# Reading a minibinder interface, one variant at a time

A tyrosine sits on a loop of our target, the DUF1508 domain-containing protein from Methylobacterium, offering a ring to pack against and a hydroxyl to hydrogen-bond with. The site also includes several arginines and a strand carrying a leucine and a valine.

Target sequence: MGATGGHLYTVEVRPSRHDPGRFTWAIRDRGKLVRGSYRPHTSEHAARAVAEAEIERLIGQDGRAGGA

Starting minibinder, 94 residues: SEELRRLVEKHFHGEGFAQFLLPGFDNRALAGIRSLPPSKSPRGKPYKVILFREVDGELEPASSIHVARRSDIVAAIEILVRRFRAVLAREALQ

The predicted pose of the binder on its target:
Amino acid sequence: MGATGGHLYTVEVRPSRHDPGRFTWAIRDRGKLVRGSYRPHTSEHAARAVAEAEIERLIGQDGRAGGA
Amino acid sequence: SEELRRLVEKHFHGEGFAQFLLPGFDNRALAGIRSLPPSKSPRGKPYKVILFREVDGELEPASSIHVARRSDIVAAIEILVRRFRAVLAREALQ
Repeated sequence: MGATGGHLYTVEVRPSRHDPGRFTWAIRDRGKLVRGSYRPHTSEHAARAVAEAEIERLIGQDGRAGGA
Repeated sequence: SEELRRLVEKHFHGEGFAQFLLPGFDNRALAGIRSLPPSKSPRGKPYKVILFREVDGELEPASSIHVARRSDIVAAIEILVRRFRAVLAREALQ
């Protein structure tokens, strides 16, 4: 993902420790945790899709807030 | 606290799901706020307030509270934070 106004969002998707066969995601901004999954997802693809949609919302919010 | 009030106001607009970093936990804890439809919260507590913790790169829910009003959300976060600090203190003794 591209950097905008000093943000660099990355997605990590991992197998859940508590729910085998399910996946969690986290979004970091230059290493700093900023978002994560509410519940584990049934597939890695589903987890990644939700996380990527959340990054789009974060980028949109940053642009509208005018945080330069 | 006023910092939490500002964070709640910034991130939660009365509906949906909002999440933000909790100060004071080395970037390893997030607050979450979920608005529930009336059909899923029949006791008049439509707001679920959640503390998420990071353990070894994974984020998981640690505890939660349901509240009736938006004005109760900050107090709920403060309760969850107190509970979490007690958990961390207990873990540090192991």

The structures and binding outcomes here are all predictions, with no measurements behind them. Each variant is built on the running best and compared with it, beginning with the starting design.

## Around the target's Tyr38

Is the binder predicted to bind the target better with F52L, L59P and E60D? The binder's Phe52 rests against target Tyr38, its Leu59 covers target Gly36, and its Glu60 hydrogen-bonds to target His18.

Prediction: No, worse. No reliable binding pose emerges. Proline lacks the backbone NH that strands use for pairing, which makes L59P a suspect, though any of the three could contribute.

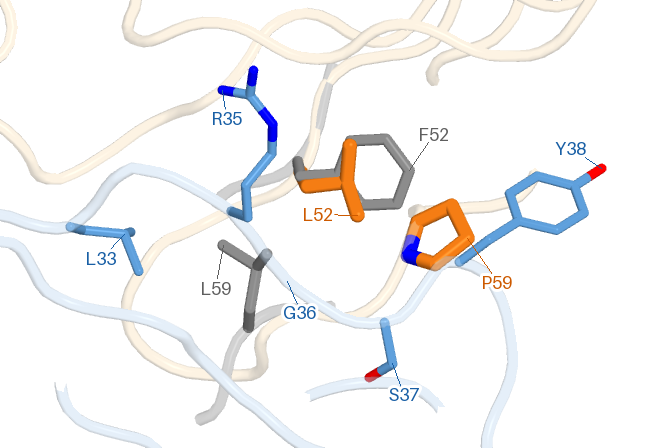
L59P and F52L overlaid on the earlier pose near target Gly36 and Tyr38, with old side chains in gray, new ones in orange and target residues in blue. These views use one predicted model apiece and draw its polar contacts as dashes; some don't hold up in repeat predictions, and the text doesn't count them.

Can I order R34M with D56W without worrying about losing binding? Binder Arg34 lies against target Tyr38, and binder Asp56 forms a salt bridge with target Arg17.

Prediction: No, binding likely drops. The binder's placement becomes uncertain. Tryptophan cannot replace the aspartate's charge, which may be part of the cost.

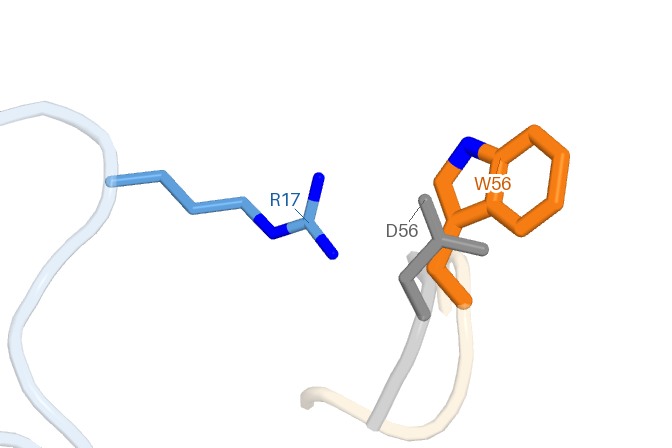
D56W beside target Arg17.

Is F17I with N27G harmful or helpful? Binder Phe17 touches target Tyr38, while binder Asn27, in a loop, touches target Lys32.

Prediction: Harmful, apparently. There is no trustworthy complex to inspect. Isoleucine may fit the tyrosine less well than a flat ring does, but its effect cannot be separated from the glycine's.

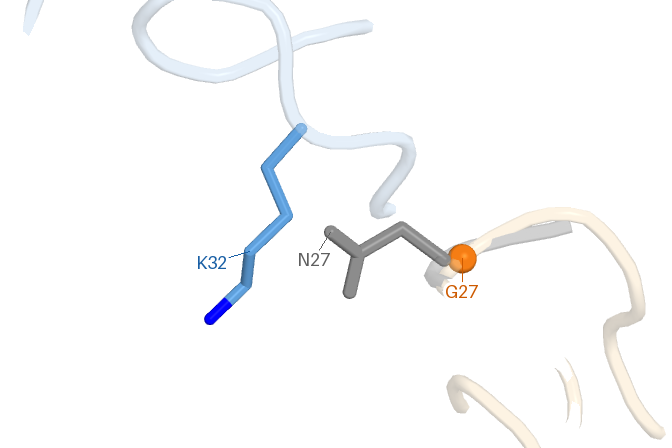
N27G beside target Lys32.

## The target's arginines

Are L21S, D56V and G57Q expected to increase affinity for the target? Binder Leu21 contacts target Lys32, and binder Asp56 pairs with target Arg17. The neighbouring Gly57 only grazes the target's Glu12, Arg14 and Arg28.

Prediction: No; a large decrease is expected. The variant finds no convincing pose. It gives up a nonpolar side chain and a charge, and the loop may also need glycine's flexibility.

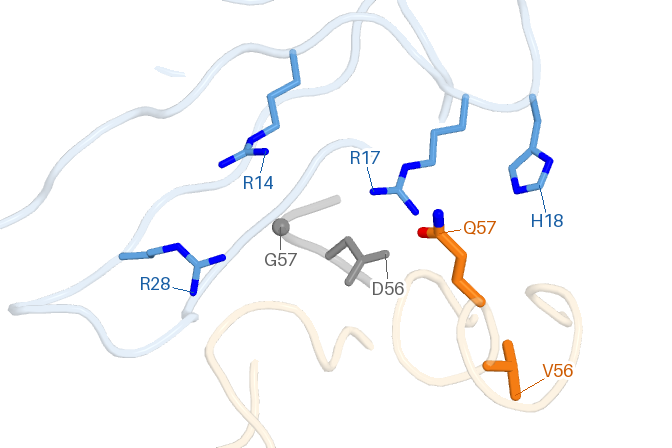
G57Q and D56V overlaid on the earlier pose, with target Arg14, Arg17, His18 and Arg28.

Briefly: R34E and binding? The binder's Arg34, on its second strand, leans on target Tyr38.

Prediction: Improves it. Glu34 still packs against the tyrosine, and adds a hydrogen bond to it and a salt bridge with target Arg39. The likely reason is that a negative charge suits the neighbourhood of Arg39 better than a positive one.

Elsewhere, binder Asp56 and Gly57 gain backbone hydrogen bonds to target Arg14 and Arg28, respectively. Binder Leu30 loses touch with target Val34, and binder Glu58 loses its hydrogen bond to the backbone of target Arg17. R34E joins the running best.

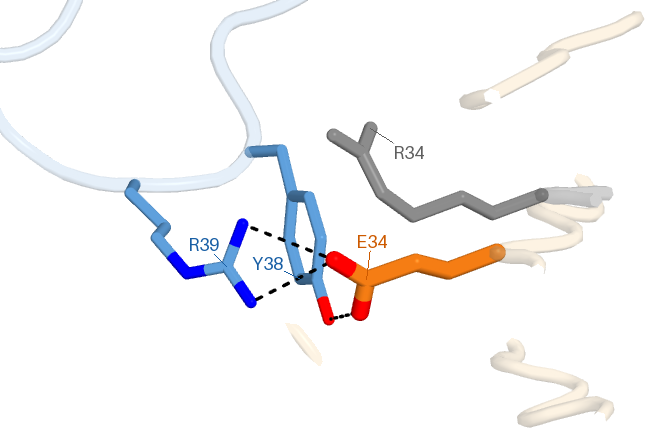
R34E with target Tyr38 and Arg39.

## Along the target strand from Leu33 to Gly36

Do Q19E, I50W and L59Q leave binding intact? Binder Gln19 lies against target Arg35 and hydrogen-bonds to the backbone of target Gly36. The binder's Ile50 touches target Tyr38, and its Leu59 touches Gly36.

Prediction: No, they impair it severely. No dependable pose remains. Glutamate cannot donate a hydrogen bond as glutamine does, tryptophan may crowd the tyrosine, and position 59 turns polar; each could play a part.

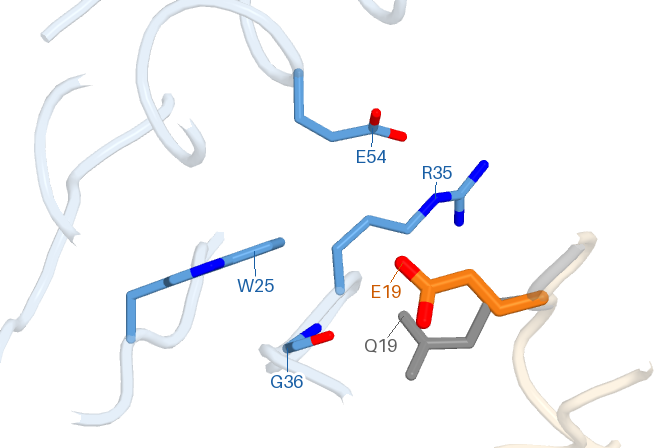
Q19E overlaid on the earlier pose, with target Trp25, Arg35, Gly36 and Glu54.

Is the binder predicted to bind better with N27M? In the running best, Asn27 touches target Lys32 and hydrogen-bonds to the backbone of target Leu33.

Prediction: No, worse. Met27 keeps the Lys32 contact but loses the hydrogen bond. This single mutation suggests that packing alone is a poor substitute for a polar link to the target's backbone.

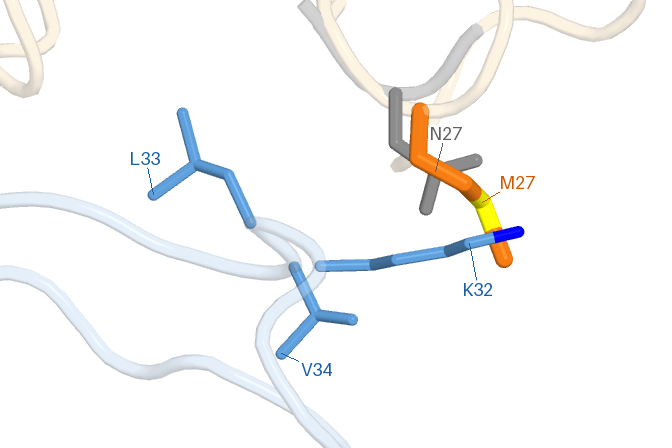
N27M with target Lys32, Leu33 and Val34.

Can I order N27W, K48W and D56Y without risking binding? Binder Asn27 holds on to target Lys32 and Leu33, binder Lys48 now only brushes target Tyr38, and binder Asp56 has a backbone hydrogen bond to target Arg14.

Prediction: No, binding likely drops sharply. The complex cannot be placed with confidence. Three bulky aromatics replace polar residues, so crowding and lost polar contacts are both plausible.

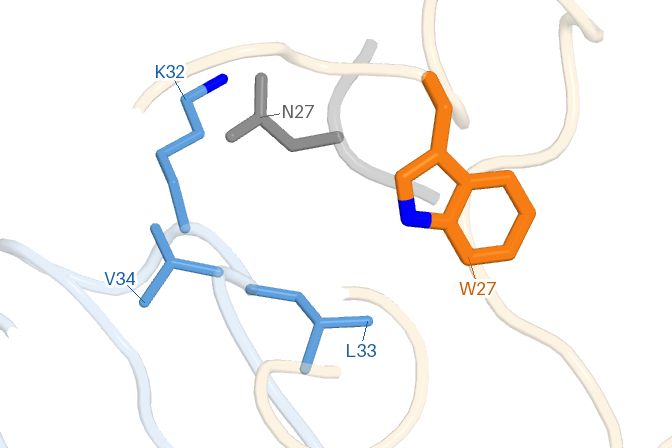
N27W overlaid on the earlier pose, with target Lys32, Leu33 and Val34.

Are F20M, L30K and L59P harmful or helpful? Binder Phe20 skims target Arg35, binder Leu30 sits against target Leu33 and Arg35, and binder Leu59 covers target Gly36.

Prediction: Very harmful, apparently. No clear binding mode appears. Lysine would bring a positive charge to a nonpolar contact beside an arginine, and proline may again disturb the binder's fourth strand.

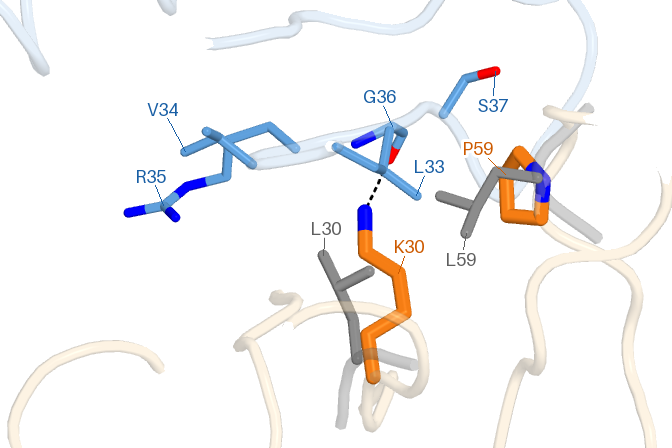
L30K and L59P along target residues Leu33 to Ser37.

## Packing against the target's Leu33 and Tyr38

Is F52W with E54W expected to increase affinity? On the binder's third strand, Phe52 meets target Tyr38, while Glu54 forms a salt bridge with target Arg28 and touches target Leu33.

Prediction: No; a steep decrease is expected. The pose is unresolved. Two tryptophans on one face of a strand may be too much bulk, and the charge that paired with Arg28 is gone.

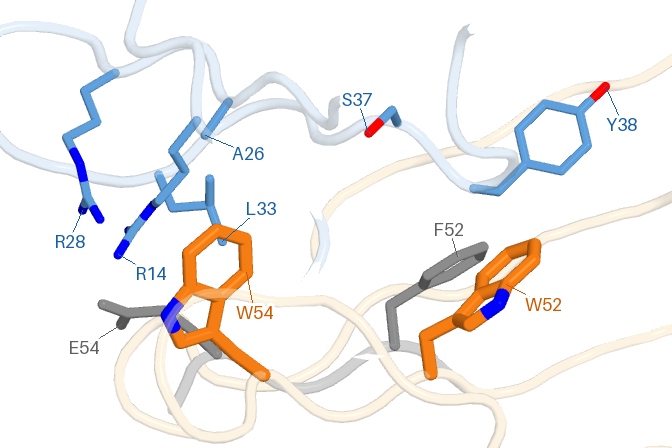
E54W and F52W with target residues including Arg28, Leu33 and Tyr38.

Briefly: what do L21P, N27G and K48A do to binding? Binder Leu21 now rests on target Val34, binder Asn27 contacts target Lys32 and Leu33, and binder Lys48 hardly reaches target Tyr38.

Prediction: They improve it. Pro21 keeps the Val34 contact, Gly27 bonds backbone to backbone with Leu33, and Ala48 makes no lasting contact. Binder Leu30 regains target Val34, and binder Glu58 regains its bond to the backbone of target Arg17.

Glycine may work here because it preserves a link to Leu33 that methionine loses. Yet N27G also appears with F17I in a variant predicted to be weaker, so no single mutation can claim the gain. All three enter the running best.

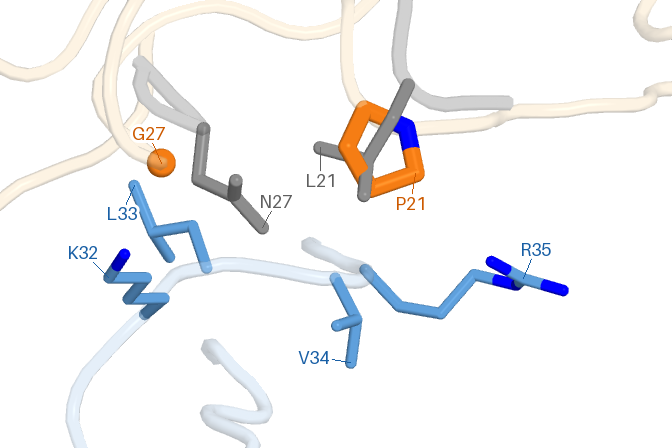
L21P and N27G along target residues Lys32 to Arg35.

Does F52V leave binding intact? The ring of binder Phe52 lies against target Tyr38.

Prediction: No, it impairs binding. Val52 still reaches the tyrosine, and the binder's Leu59, Pro61 and Ala62 pick up target Leu33, His18 and Tyr38, respectively. However, binder Glu34 stops packing against Tyr38, and binder Glu54 leaves Leu33. Variants with leucine or tryptophan at position 52 also fare worse, albeit alongside other mutations, so phenylalanine's size and shape seem to fit best.

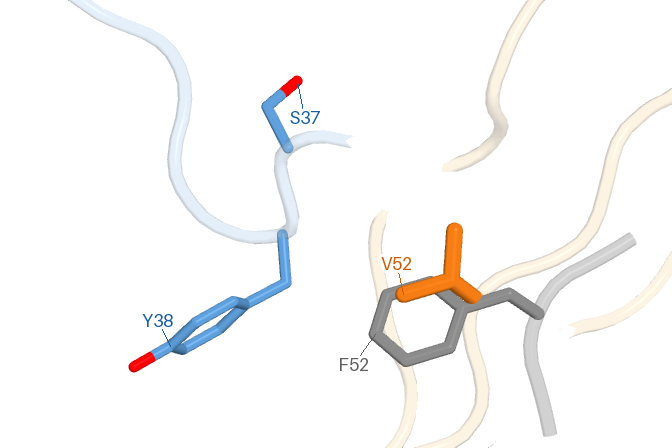
F52V with target Ser37 and Tyr38.

## The nonpolar patch at the target's Leu33 and Val34

Is the binder expected to bind better with L30Q and G57N? Binder Leu30 spans target Leu33, Val34 and Arg35, while binder Gly57 makes only glancing contact with target Glu12, Arg14 and Arg28.

Prediction: No, far worse. The binder has no well-defined placement. Like lysine, glutamine may be too polar for position 30, though losing the loop glycine could matter as much.

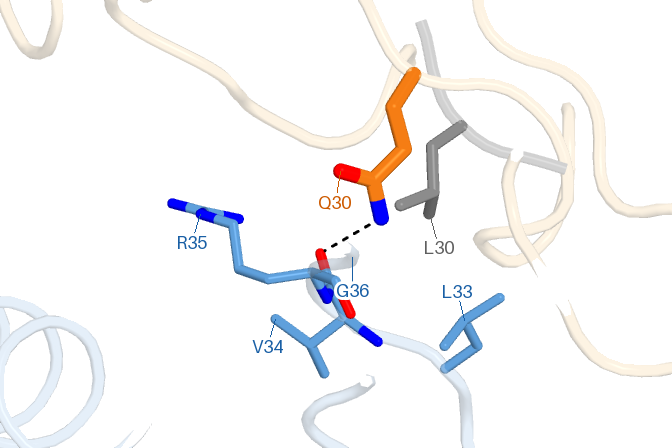
L30Q facing target Leu33, Val34, Arg35 and Gly36.

Can I order L30F with A48K without worrying about losing binding? Binder Leu30 covers target Leu33 through Arg35, and binder Ala48 has no stable partner on the target.

Prediction: Yes, binding should improve. Phe30 packs against Leu33 and Val34, and the restored Lys48 hydrogen-bonds to target Tyr38. Binder Glu58 gains packing and a salt bridge with target Arg14, and binder Leu59 reaches Leu33. In exchange, the binder's Gln19 and Pro21 stop packing against target Arg35 and Val34, and its Asp26 loses a salt bridge with target Lys32.

The broader nonpolar side chain, the bond to the tyrosine, or both may explain the gain. Both mutations carry forward.

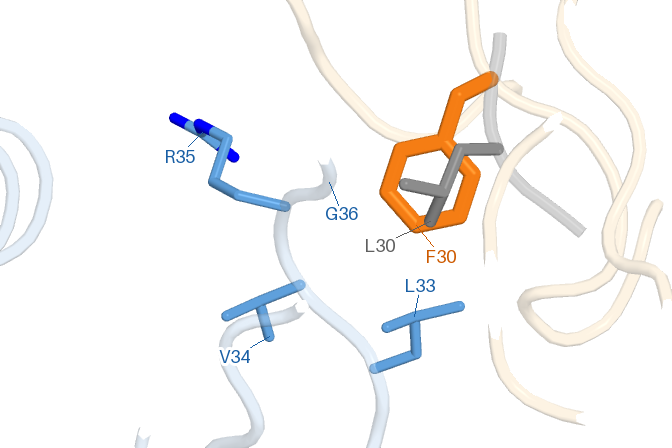
L30F facing target Leu33, Val34, Arg35 and Gly36.

Are F17Y, F30L and D72E harmful or helpful? Binder Phe17 touches target Tyr38, and binder Phe30 covers target Leu33 and Val34. Asp72, on a binder helix, makes no consistent target contact.

Prediction: Harmful, apparently. Tyr17 still meets Tyr38, Leu30 spans target Leu33 through Arg35, and Glu72 stays unengaged. The binder's Gln19, Pro21 and Asp26 gain packing, but its Glu58 loses target Arg14 and its Pro61 loses Tyr38. This partly reverses the previous shifts, hinting that phenylalanine is preferable at position 30, although the other mutations cloud the comparison.

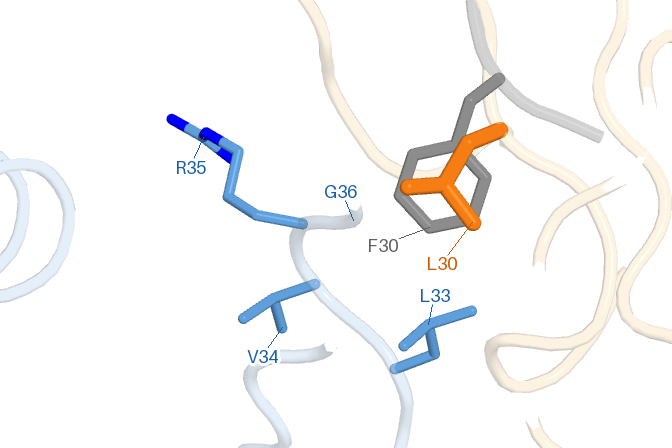
F30L facing target Leu33, Val34, Arg35 and Gly36.

## The binder's acidic fourth strand

Are E34R, L59E and E60K expected to increase affinity? Binder Glu34 engages target Tyr38 and Arg39, and binder Leu59 covers target Leu33 and Gly36. Binder Glu60 pairs with target Arg17 and hydrogen-bonds to target His18.

Prediction: No; a large decrease is expected. No credible pose survives. Both charge reversals would face target arginines, and Glu59 would put a charge on a nonpolar surface, probably compounding the damage.

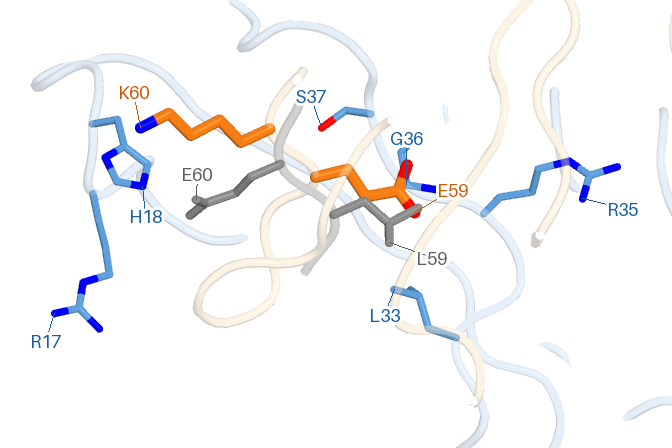
L59E and E60K with target residues including Arg17, His18, Leu33 and Gly36.

Briefly: how do F30M, E58R and L59F affect binding? Binder Phe30 sits on target Leu33 and Val34, and binder Leu59 on target Leu33 and Gly36. Binder Glu58 packs and pairs with target Arg14 and hydrogen-bonds to target Thr24.

Prediction: They impair it greatly. The geometry is too uncertain to read new contacts. Repulsion between binder Arg58 and target Arg14 is a reasonable guess, and altered packing at positions 30 and 59 may add to it.

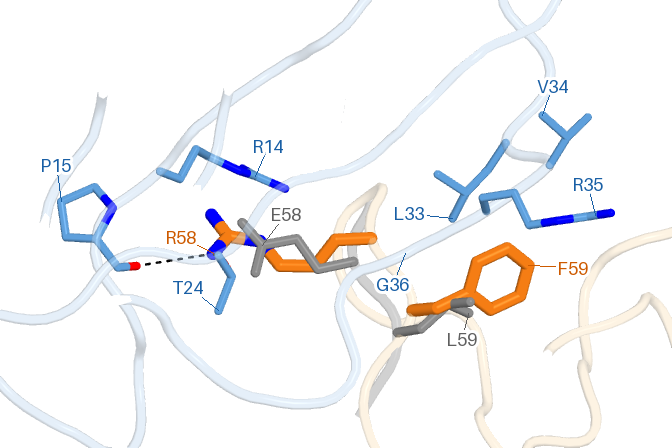
E58R and L59F with target residues including Arg14, Thr24, Leu33 and Gly36.

## The whole interface

The best design overall carries L21P, N27G, L30F and R34E, with Lys48 back in place. It is predicted to bind far better than the start, through a confidently modelled interface.

Final sequence: SEELRRLVEKHFHGEGFAQFPLPGFDGRAFAGIESLPPSKSPRGKPYKVILFREVDGELEPASSIHVARRSDIVAAIEILVRRFRAVLAREALQ

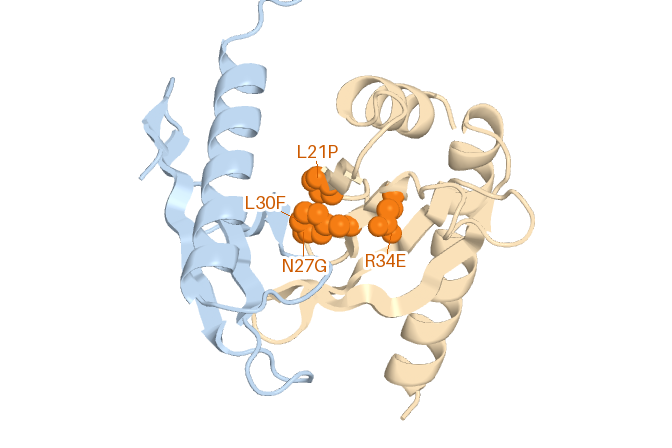
The final complex, with the target in pale blue, the binder in pale orange and side chains that differ from the start as orange spheres.

What does this target want? The predictions favor a snug pocket around its Tyr38: nonpolar packing from the binder's Phe17, Ile50, Phe52 and Pro61, plus hydrogen bonds from its Glu34 and Lys48. Single mutations give the clearest support for glutamate over arginine at 34 and phenylalanine over valine at 52.

Along the target's Leu33 to Gly36, they favor nonpolar cover from binder Phe30 and Leu59, with binder Gln19 bonding to the backbone. At binder position 27, asparagine beats methionine, and glycine works in the company of Pro21.

Facing the target's arginines, they favor acidic binder residues: Glu34 for Arg39, Glu58 for Arg14, and Asp56 and Glu60 for Arg17, with binder Gly57 offering its backbone to Arg28.

The warnings come mostly from combined mutations, so they are less certain position by position. In the binder, the predictions disfavor positive charges at 34, 58 and 60, polar side chains at 30 and 59, proline at 59, replacements for Gly57, and bulky aromatic substitutions at 48, 50, 52, 54 and 56.